# Substitutions in a nanobody against a C40 family peptidase

The target was a C40 family peptidase from Bacteroidota.

Target sequence: MLNHRLLTFLESWYGTRYRYGGIDSTGIDCSAFVQSFLVTLYGVMLPRTSQEQFTQCRKIKKSALQEGDLVFFRTQRKKAVSHVGVYLRNNKFAHASTSSGVMISDLDESYYSARFAGAGRYRMENESSR

Starting nanobody, numbered sequentially along the chain: QVQLVESGGGLVQVGGSLRLSCVVSGSISRLLLIGWYRQAPGKRREMVADILGDSPPDYAGSVKGRFTISRDNAKKTSYLQMNNVKPEDTGVYYCRLADVGNYWGQGTQVTVSS

The two are predicted to dock like this:
């Protein structure tokens, strides 16, 4: 079950339009949304771009995804990572999509499944413990 | 203020069907997480089905293929269609909304009889 702080954060951003290079509620891009998510909920600072976020993360298996992990995609013809979201639960992730703005999507949907590039973690494993 | 009112519960025979409704009232612009939970006598409240944002619904394994959750945003209503009901489906069914705060309905009783 998702906690209240996380749901309140998602609600405040949900539907915010996409804008390349955008960083706020008037328009936000995919990597900036992930930056805002992680700093607000976990106090974790991320690099600005999705490729940097992918390059610098601790790589993890898709089967090991937990709340707050990053999911990366190649949505362009180039091989470089071009899209990123934050994993929630049950294959659901939050992201700023180019077509619909901030939304929640499913990793098993054919579009995202076909474009999945990898998963990464920035949260420390013992952040919620001693 | 937000209120949730469940309806549609009652007595249903094994193998039968029942449709539960949850009407949301008050000042609310979005239904980010809306779901159905149930509690059988002496058991903990358990998730039955939910919808998070615009993503596909999630179901408990025990109801998958038999129950369908849906919503009508214009009517601010969620539905739980219960098909091929079994005795273990007996319990009080609660609607849940987690838009701003955690809102629960008062519940509607479903009793499955042979």
């Amino acid at each position: 079950m998702l906690n209240h702080r996380l749901l309140t954060f998602l609600e405040s951003w949900y539907g915010t339009r996409y804008r390349y290079g955008g960083i706020d509620s008037t328009g936000i891009d995919c990597s900036a949304f992930v930056q805002s998510f992680l700093v607000t909920l976990y106090g974790v600072m991320l690099p600005r771009t999705s490729q940097e976020q992918f390059t610098q993360c601790r790589k993890i298996k898709k089967s090991a995804l937990q709340e707050g992990d990053l999911v990366f995609f190649r949505t362009q013809r180039k091989k470089a990572v071009s899209h990123v979201g934050v994993y929630l639960r049950n294959n659901k992730f939050a992201h700023a999509s180019t077509s619909s703005g901030v939304m929640i999507s499913d990793l098993d949907e054919s579009y995202y499944s076909a474009r999945f590039a990898g998963a990464g973690r920035y949260r420390m494993e013992n952040e919620s413990s001693r | 203020q937000v209120q949730l009112v469940e309806s549609g519960g009652g007595l249903v025979q094994v193998g039968g069907s029942l449709r539960l409704s949850c009407v949301v009232s008050g000042s609310i612009s979005r239904l980010l997480l809306i779901g159905w939970y149930r509690q059988a006598p002496g058991k903990r409240r358990e998730m039955v089905a939910d919808i998070l944002g615009d993503s596909p619904p999630d179901y408990a394994g025990s109801v998958k293929g038999r129950f369908t959750i849906s919503r009508d945003n214009a009517k601010k209503t969620s539905y739980l269609q219960m098909n091929n009901v079994k005795p273990e489906d007996t319990g009080v069914y609660y609607c849940r909304l987690a838009d701003v705060g955690n809102y629960w309905g008062q519940g509607t009783q479903v009793t499955v009889s042979s």

All structures and effects on binding described here were predicted by computation, and none was measured.

## CDR2 and the target's basic patch

The first mutant, with asparagine in place of Asp54 and aspartate in place of Pro56 in CDR2, was predicted to bind far worse than the starting design. Asp54 had hydrogen-bonded to the target's Tyr14, while Pro56 only grazed its Lys92, Asp106 and Glu109. The mutant could not be placed reliably. The two target acids may have repelled the new aspartate, but the substitutions' effects were not separated.

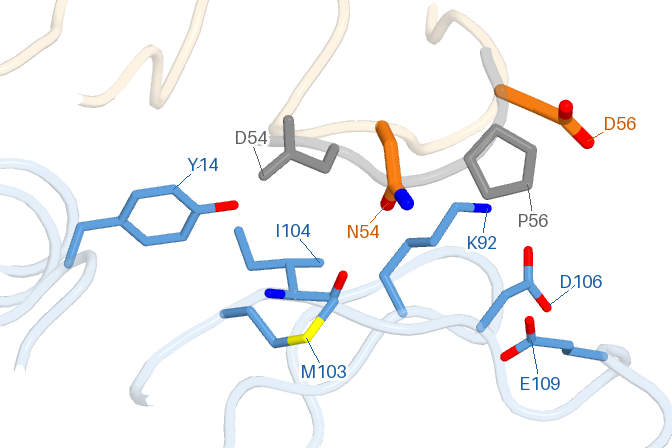
Asparagine in place of Asp54 and aspartate in place of Pro56, with old side chains gray, new ones orange, and target residues including Tyr14, Lys92 and Asp106 blue. The close-ups each come from a single predicted structure, whose polar contacts are dashed; the discussion ignores those that don't recur across predictions.

Tyrosine in place of Asp50 was computed to be strongly unfavorable. The aspartate had formed a salt bridge with the target's Arg89, which a bulky, neutral ring could not reproduce, and no dependable binding arrangement emerged.

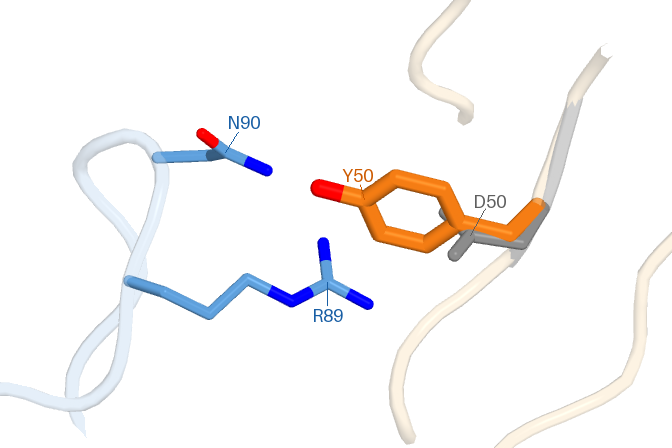
Tyrosine in place of Asp50, overlaid on the earlier pose beside target Arg89 and Asn90.

With aspartate in place of Ser55 and glutamate in place of Asp58, the nanobody was predicted to bind much worse. Ser55 had rested against the target's Lys92 and Ile104, and Asp58 had formed salt bridges with its Arg89 and Lys92. The mutant's position was uncertain. Either a charge beside the isoleucine or the longer reach of glutamate could have been responsible.

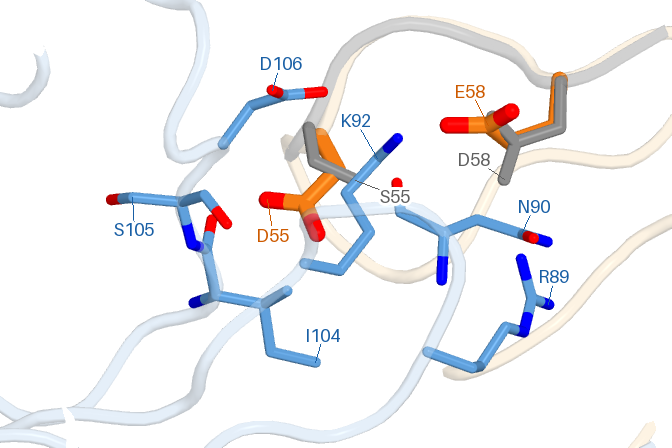
Aspartate in place of Ser55 and glutamate in place of Asp58, overlaid on the earlier pose near target Arg89, Lys92 and Ile104.

Glutamine in place of Asp58 was computed to be highly unfavorable and gave no well-defined complex. A neutral amide can hydrogen-bond but cannot form salt bridges, so the loss of charge opposite the target's Arg89 and Lys92 was a likely cause.

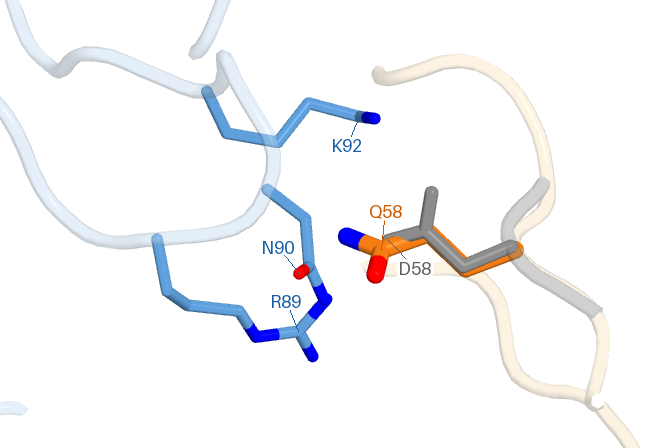
Glutamine in place of Asp58, overlaid on the earlier pose with target Arg89, Asn90 and Lys92.

A mutant combining glutamate in place of Asp50 with isoleucine in place of Asp99, in CDR3, was predicted to bind worse, so the starting design was retained. The substitutions lengthened the acid paired with the target's Arg89 and removed a negative charge near its Glu11. Without a trustworthy structure, the loss could not be assigned to either.

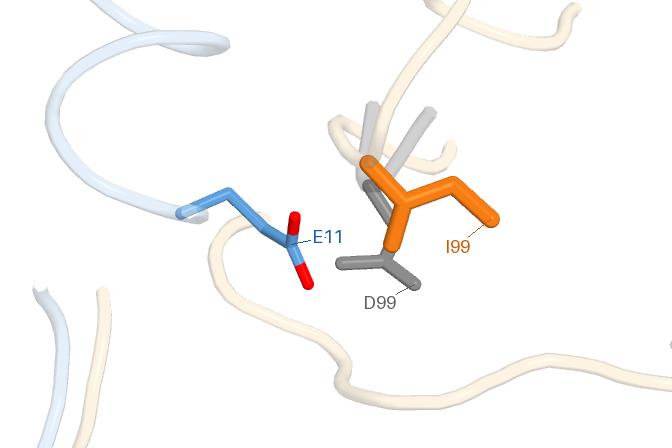
Isoleucine in place of Asp99, shown with target Glu11.

## CDR3 and the target's N-terminal helix

Aspartate in place of Asn102 was computed to be favorable, and this mutant became the best design so far. Asn102 had made no consistent contact, and the aspartate only brushed the target's His4. The gains appeared in CDR1: Ser29 hydrogen-bonded to the target's Glu11, Arg30 formed a salt bridge with that glutamate, and Leu32 met the target's Leu7. The benefit may therefore have been indirect.

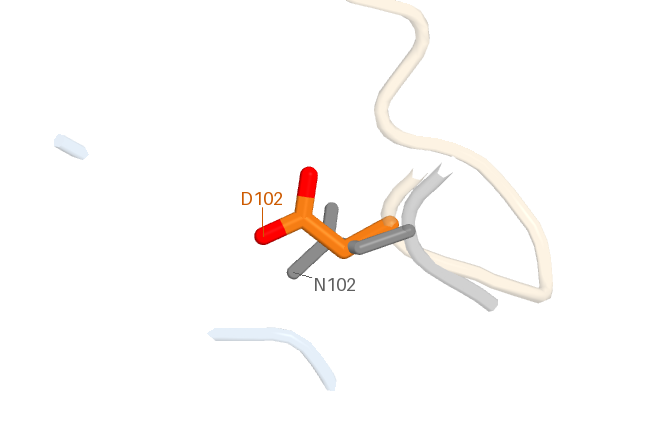
Aspartate in place of Asn102, with no target residue near enough to be drawn.

Adding threonine in place of Gly101 gave a mutant predicted to bind better, and it was carried forward. Both residues only skimmed the target's His4, but the neighboring Asp102 now lay against that histidine and hydrogen-bonded to it. Threonine, being less flexible than glycine, may have steadied the loop. Some contacts disappeared, including a hydrogen bond from Arg30 to the backbone of target Glu11 and the packing of Leu32 against target Leu7.

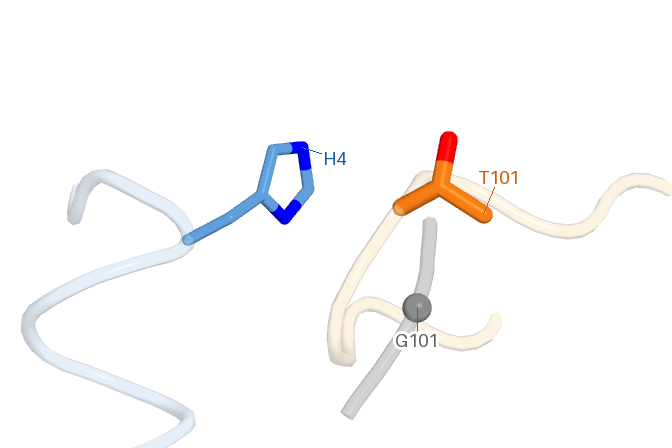
Threonine in place of Gly101, beside target His4.

Histidine in place of Asp102 was computed to be far less favorable than the best design so far. The hydrogen bond and packing with the target's His4 were lost, and the nanobody shifted. Arg30 also left the target's Tyr14, and Pro56 lost a backbone hydrogen bond to its Lys92.

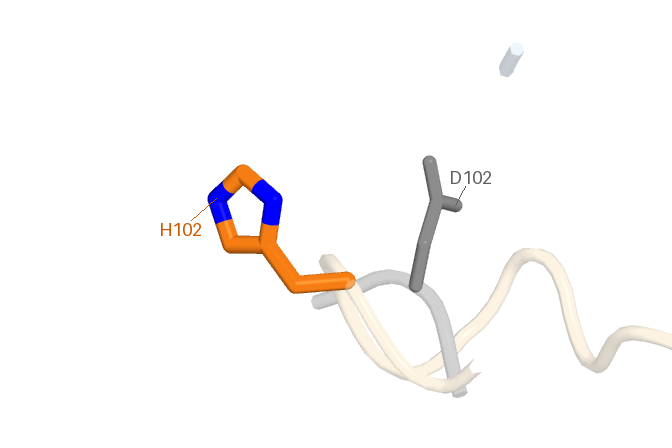
Histidine in place of Asp102, with the earlier binder overlaid on the new pose and no target residue close enough to show.

With proline in place of Asp102, the nanobody was predicted to bind far worse. Proline made no lasting target contact, and Asp99 lost its backbone hydrogen bond to the target's His4. Both replacements of Asp102 suggested that a short, acidic side chain helped hold CDR3 against this histidine.

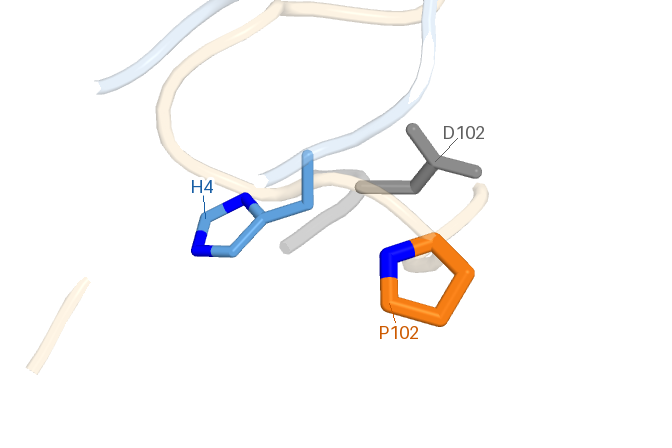
Proline in place of Asp102, shown with target His4.

## Polar contacts at the basic patch and the target's Glu11

Asparagine in place of Asp58 was computed to be unfavorable. The aspartate had paired with the target's Arg89 and Lys92 and hydrogen-bonded to its Asn90, whereas asparagine kept only a faint contact with Asn90. Because the two side chains are nearly equal in size, this pointed to charge as the important property, in line with the glutamine mutant.

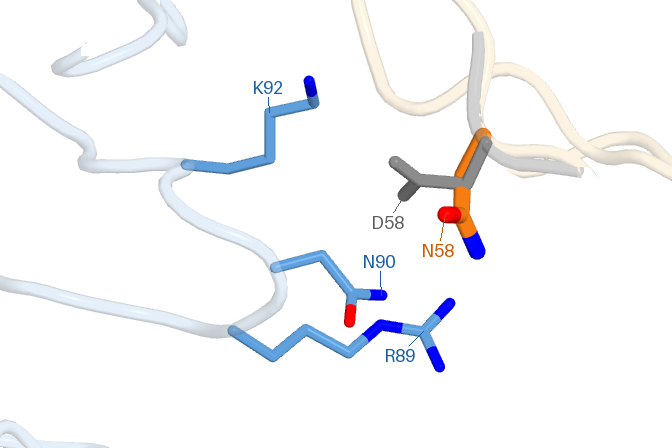
Asparagine in place of Asp58, with target Arg89, Asn90 and Lys92.

Glutamine in place of Ser29, in CDR1, left predicted binding essentially unchanged and was not kept. The serine's hydrogen bond to the target's Glu11 gave way to a glancing contact, which suggested that the bond contributed little.

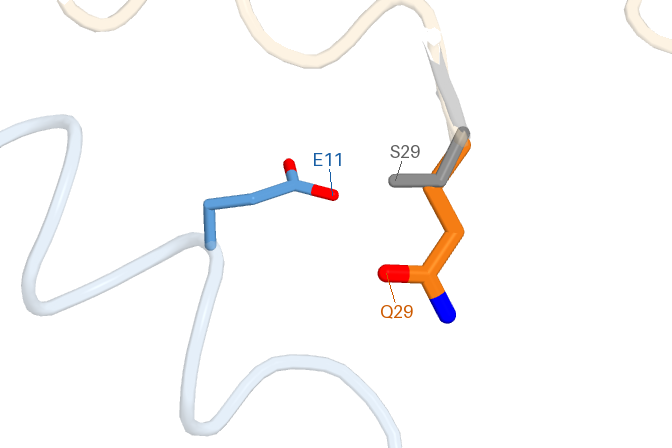
Glutamine in place of Ser29, beside target Glu11.

The mutant with alanine in place of Asp99 and aspartate in place of Val100 was predicted to bind better and became the best design so far. Alanine preserved the backbone hydrogen bond to the target's His4 while removing a like charge near its Glu11. Position 100 stayed at the fringe of the target's His4 and Thr8, while Ser29 lost its hydrogen bond and Arg30 its packing with target Glu11. Relief of repulsion was a plausible explanation, although neither substitution was tested alone and the earlier mutant containing Ile99 had fared worse.

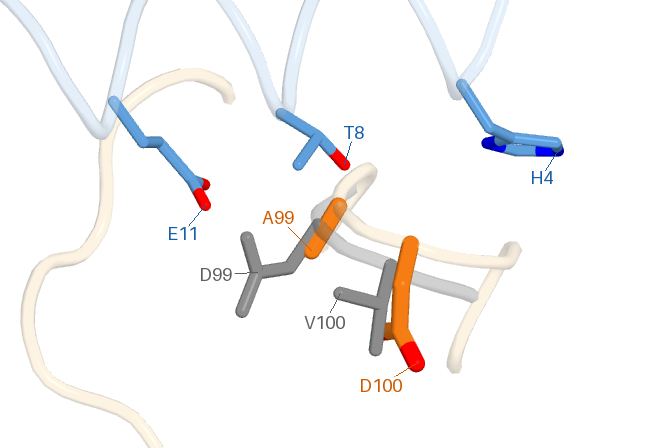
Alanine in place of Asp99 and aspartate in place of Val100, with target His4, Thr8 and Glu11.

## Nonpolar contacts of CDR1 and CDR2

Asparagine in place of Leu32 was computed to be unfavorable. Leucine had nestled against the target's Leu10, Glu11 and Tyr14, but asparagine found no stable partner, probably because a small amide suited this largely nonpolar surface poorly. Arg30 and Leu31 gained contacts nearby, yet Leu33 parted from target Leu7, Ser55 left target Ile104, and Asp54 lost its backbone hydrogen bond to target Tyr14.

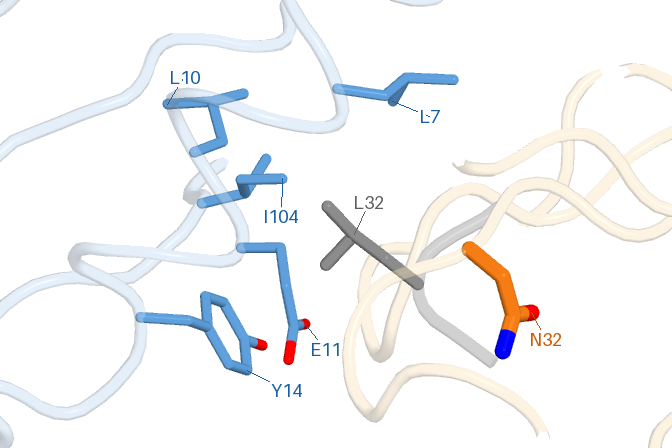
Asparagine in place of Leu32, with target residues including Leu10, Glu11 and Tyr14.

Lysine in place of Leu32, together with asparagine in place of Pro56, produced a mutant predicted to bind much worse. Pro56 had by then settled against the target's Asp106, and no reliable complex was obtained after the change. A charge at the leucine's nonpolar site or the loss of proline's rigidity could each have contributed.

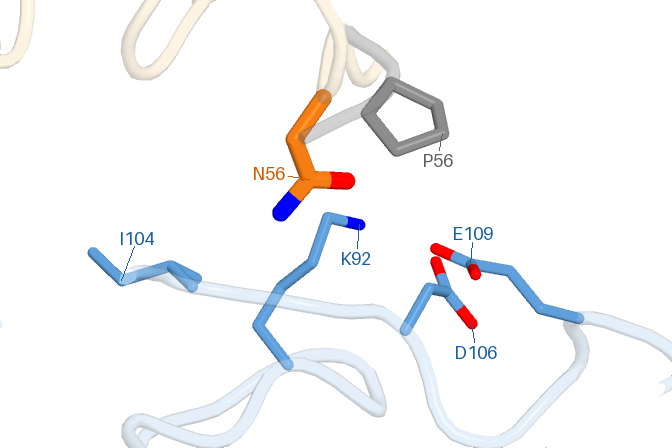
Asparagine in place of Pro56, overlaid on the earlier pose near target Lys92, Ile104, Asp106 and Glu109.

Proline in place of Leu52 was computed to be strongly unfavorable. The leucine had made hydrophobic contact with the target's Leu2 and Ile104, and the mutant's placement was unresolved. Proline may have shortened that reach, distorted the CDR2 backbone, or both.

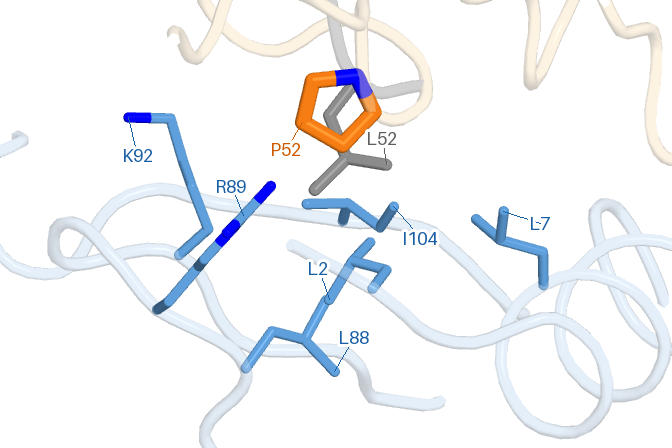
Proline in place of Leu52, with target residues including Leu2, Leu7, Leu88 and Ile104.

## The interface as a whole

The best design overall carried alanine in place of Asp99, aspartate in place of Val100, threonine in place of Gly101 and aspartate in place of Asn102. It was predicted to bind far better than the starting nanobody, with a confidently modelled interface.

Final sequence: QVQLVESGGGLVQVGGSLRLSCVVSGSISRLLLIGWYRQAPGKRREMVADILGDSPPDYAGSVKGRFTISRDNAKKTSYLQMNNVKPEDTGVYYCRLAADTDYWGQGTQVTVSS

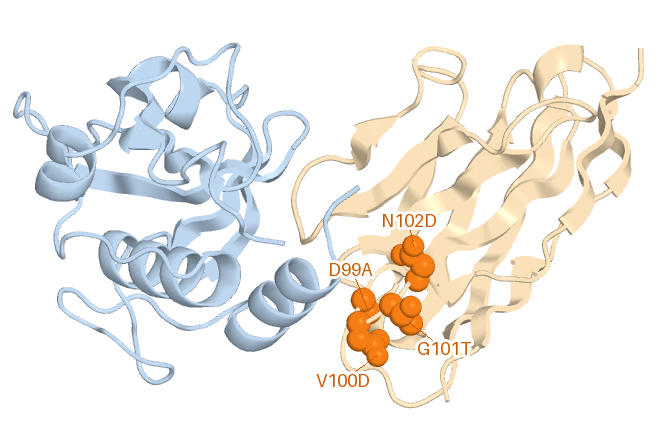
The final complex, with the target pale blue, the binder pale orange and the side chains that differ from the start as orange spheres.

The predictions favored aspartates at binder positions 50 and 58, facing the basic patch formed by the target's Arg89 and Lys92. They also favored nonpolar leucines at position 32, against target Leu10 and Tyr14, and at position 52, against target Leu2 and Ile104. The binder's Asp54, Ser55 and Pro56 appeared worth keeping, though each was changed only in a double mutant. The contacts of Leu33 with target Leu7, and of Tyr37 and Arg96 with target Met1, remained untested.

All the retained substitutions lay in CDR3, where the predictions preferred Thr101 and Asp102 beside the target's His4 and, as a pair, Ala99 and Asp100. They argued against neutralizing Asp58, putting tyrosine at position 50, making position 32 polar, introducing proline at 52 or 102, and placing histidine at 102. Glutamate at 50 or 58 was also disfavored, with the caveat that each came alongside another substitution.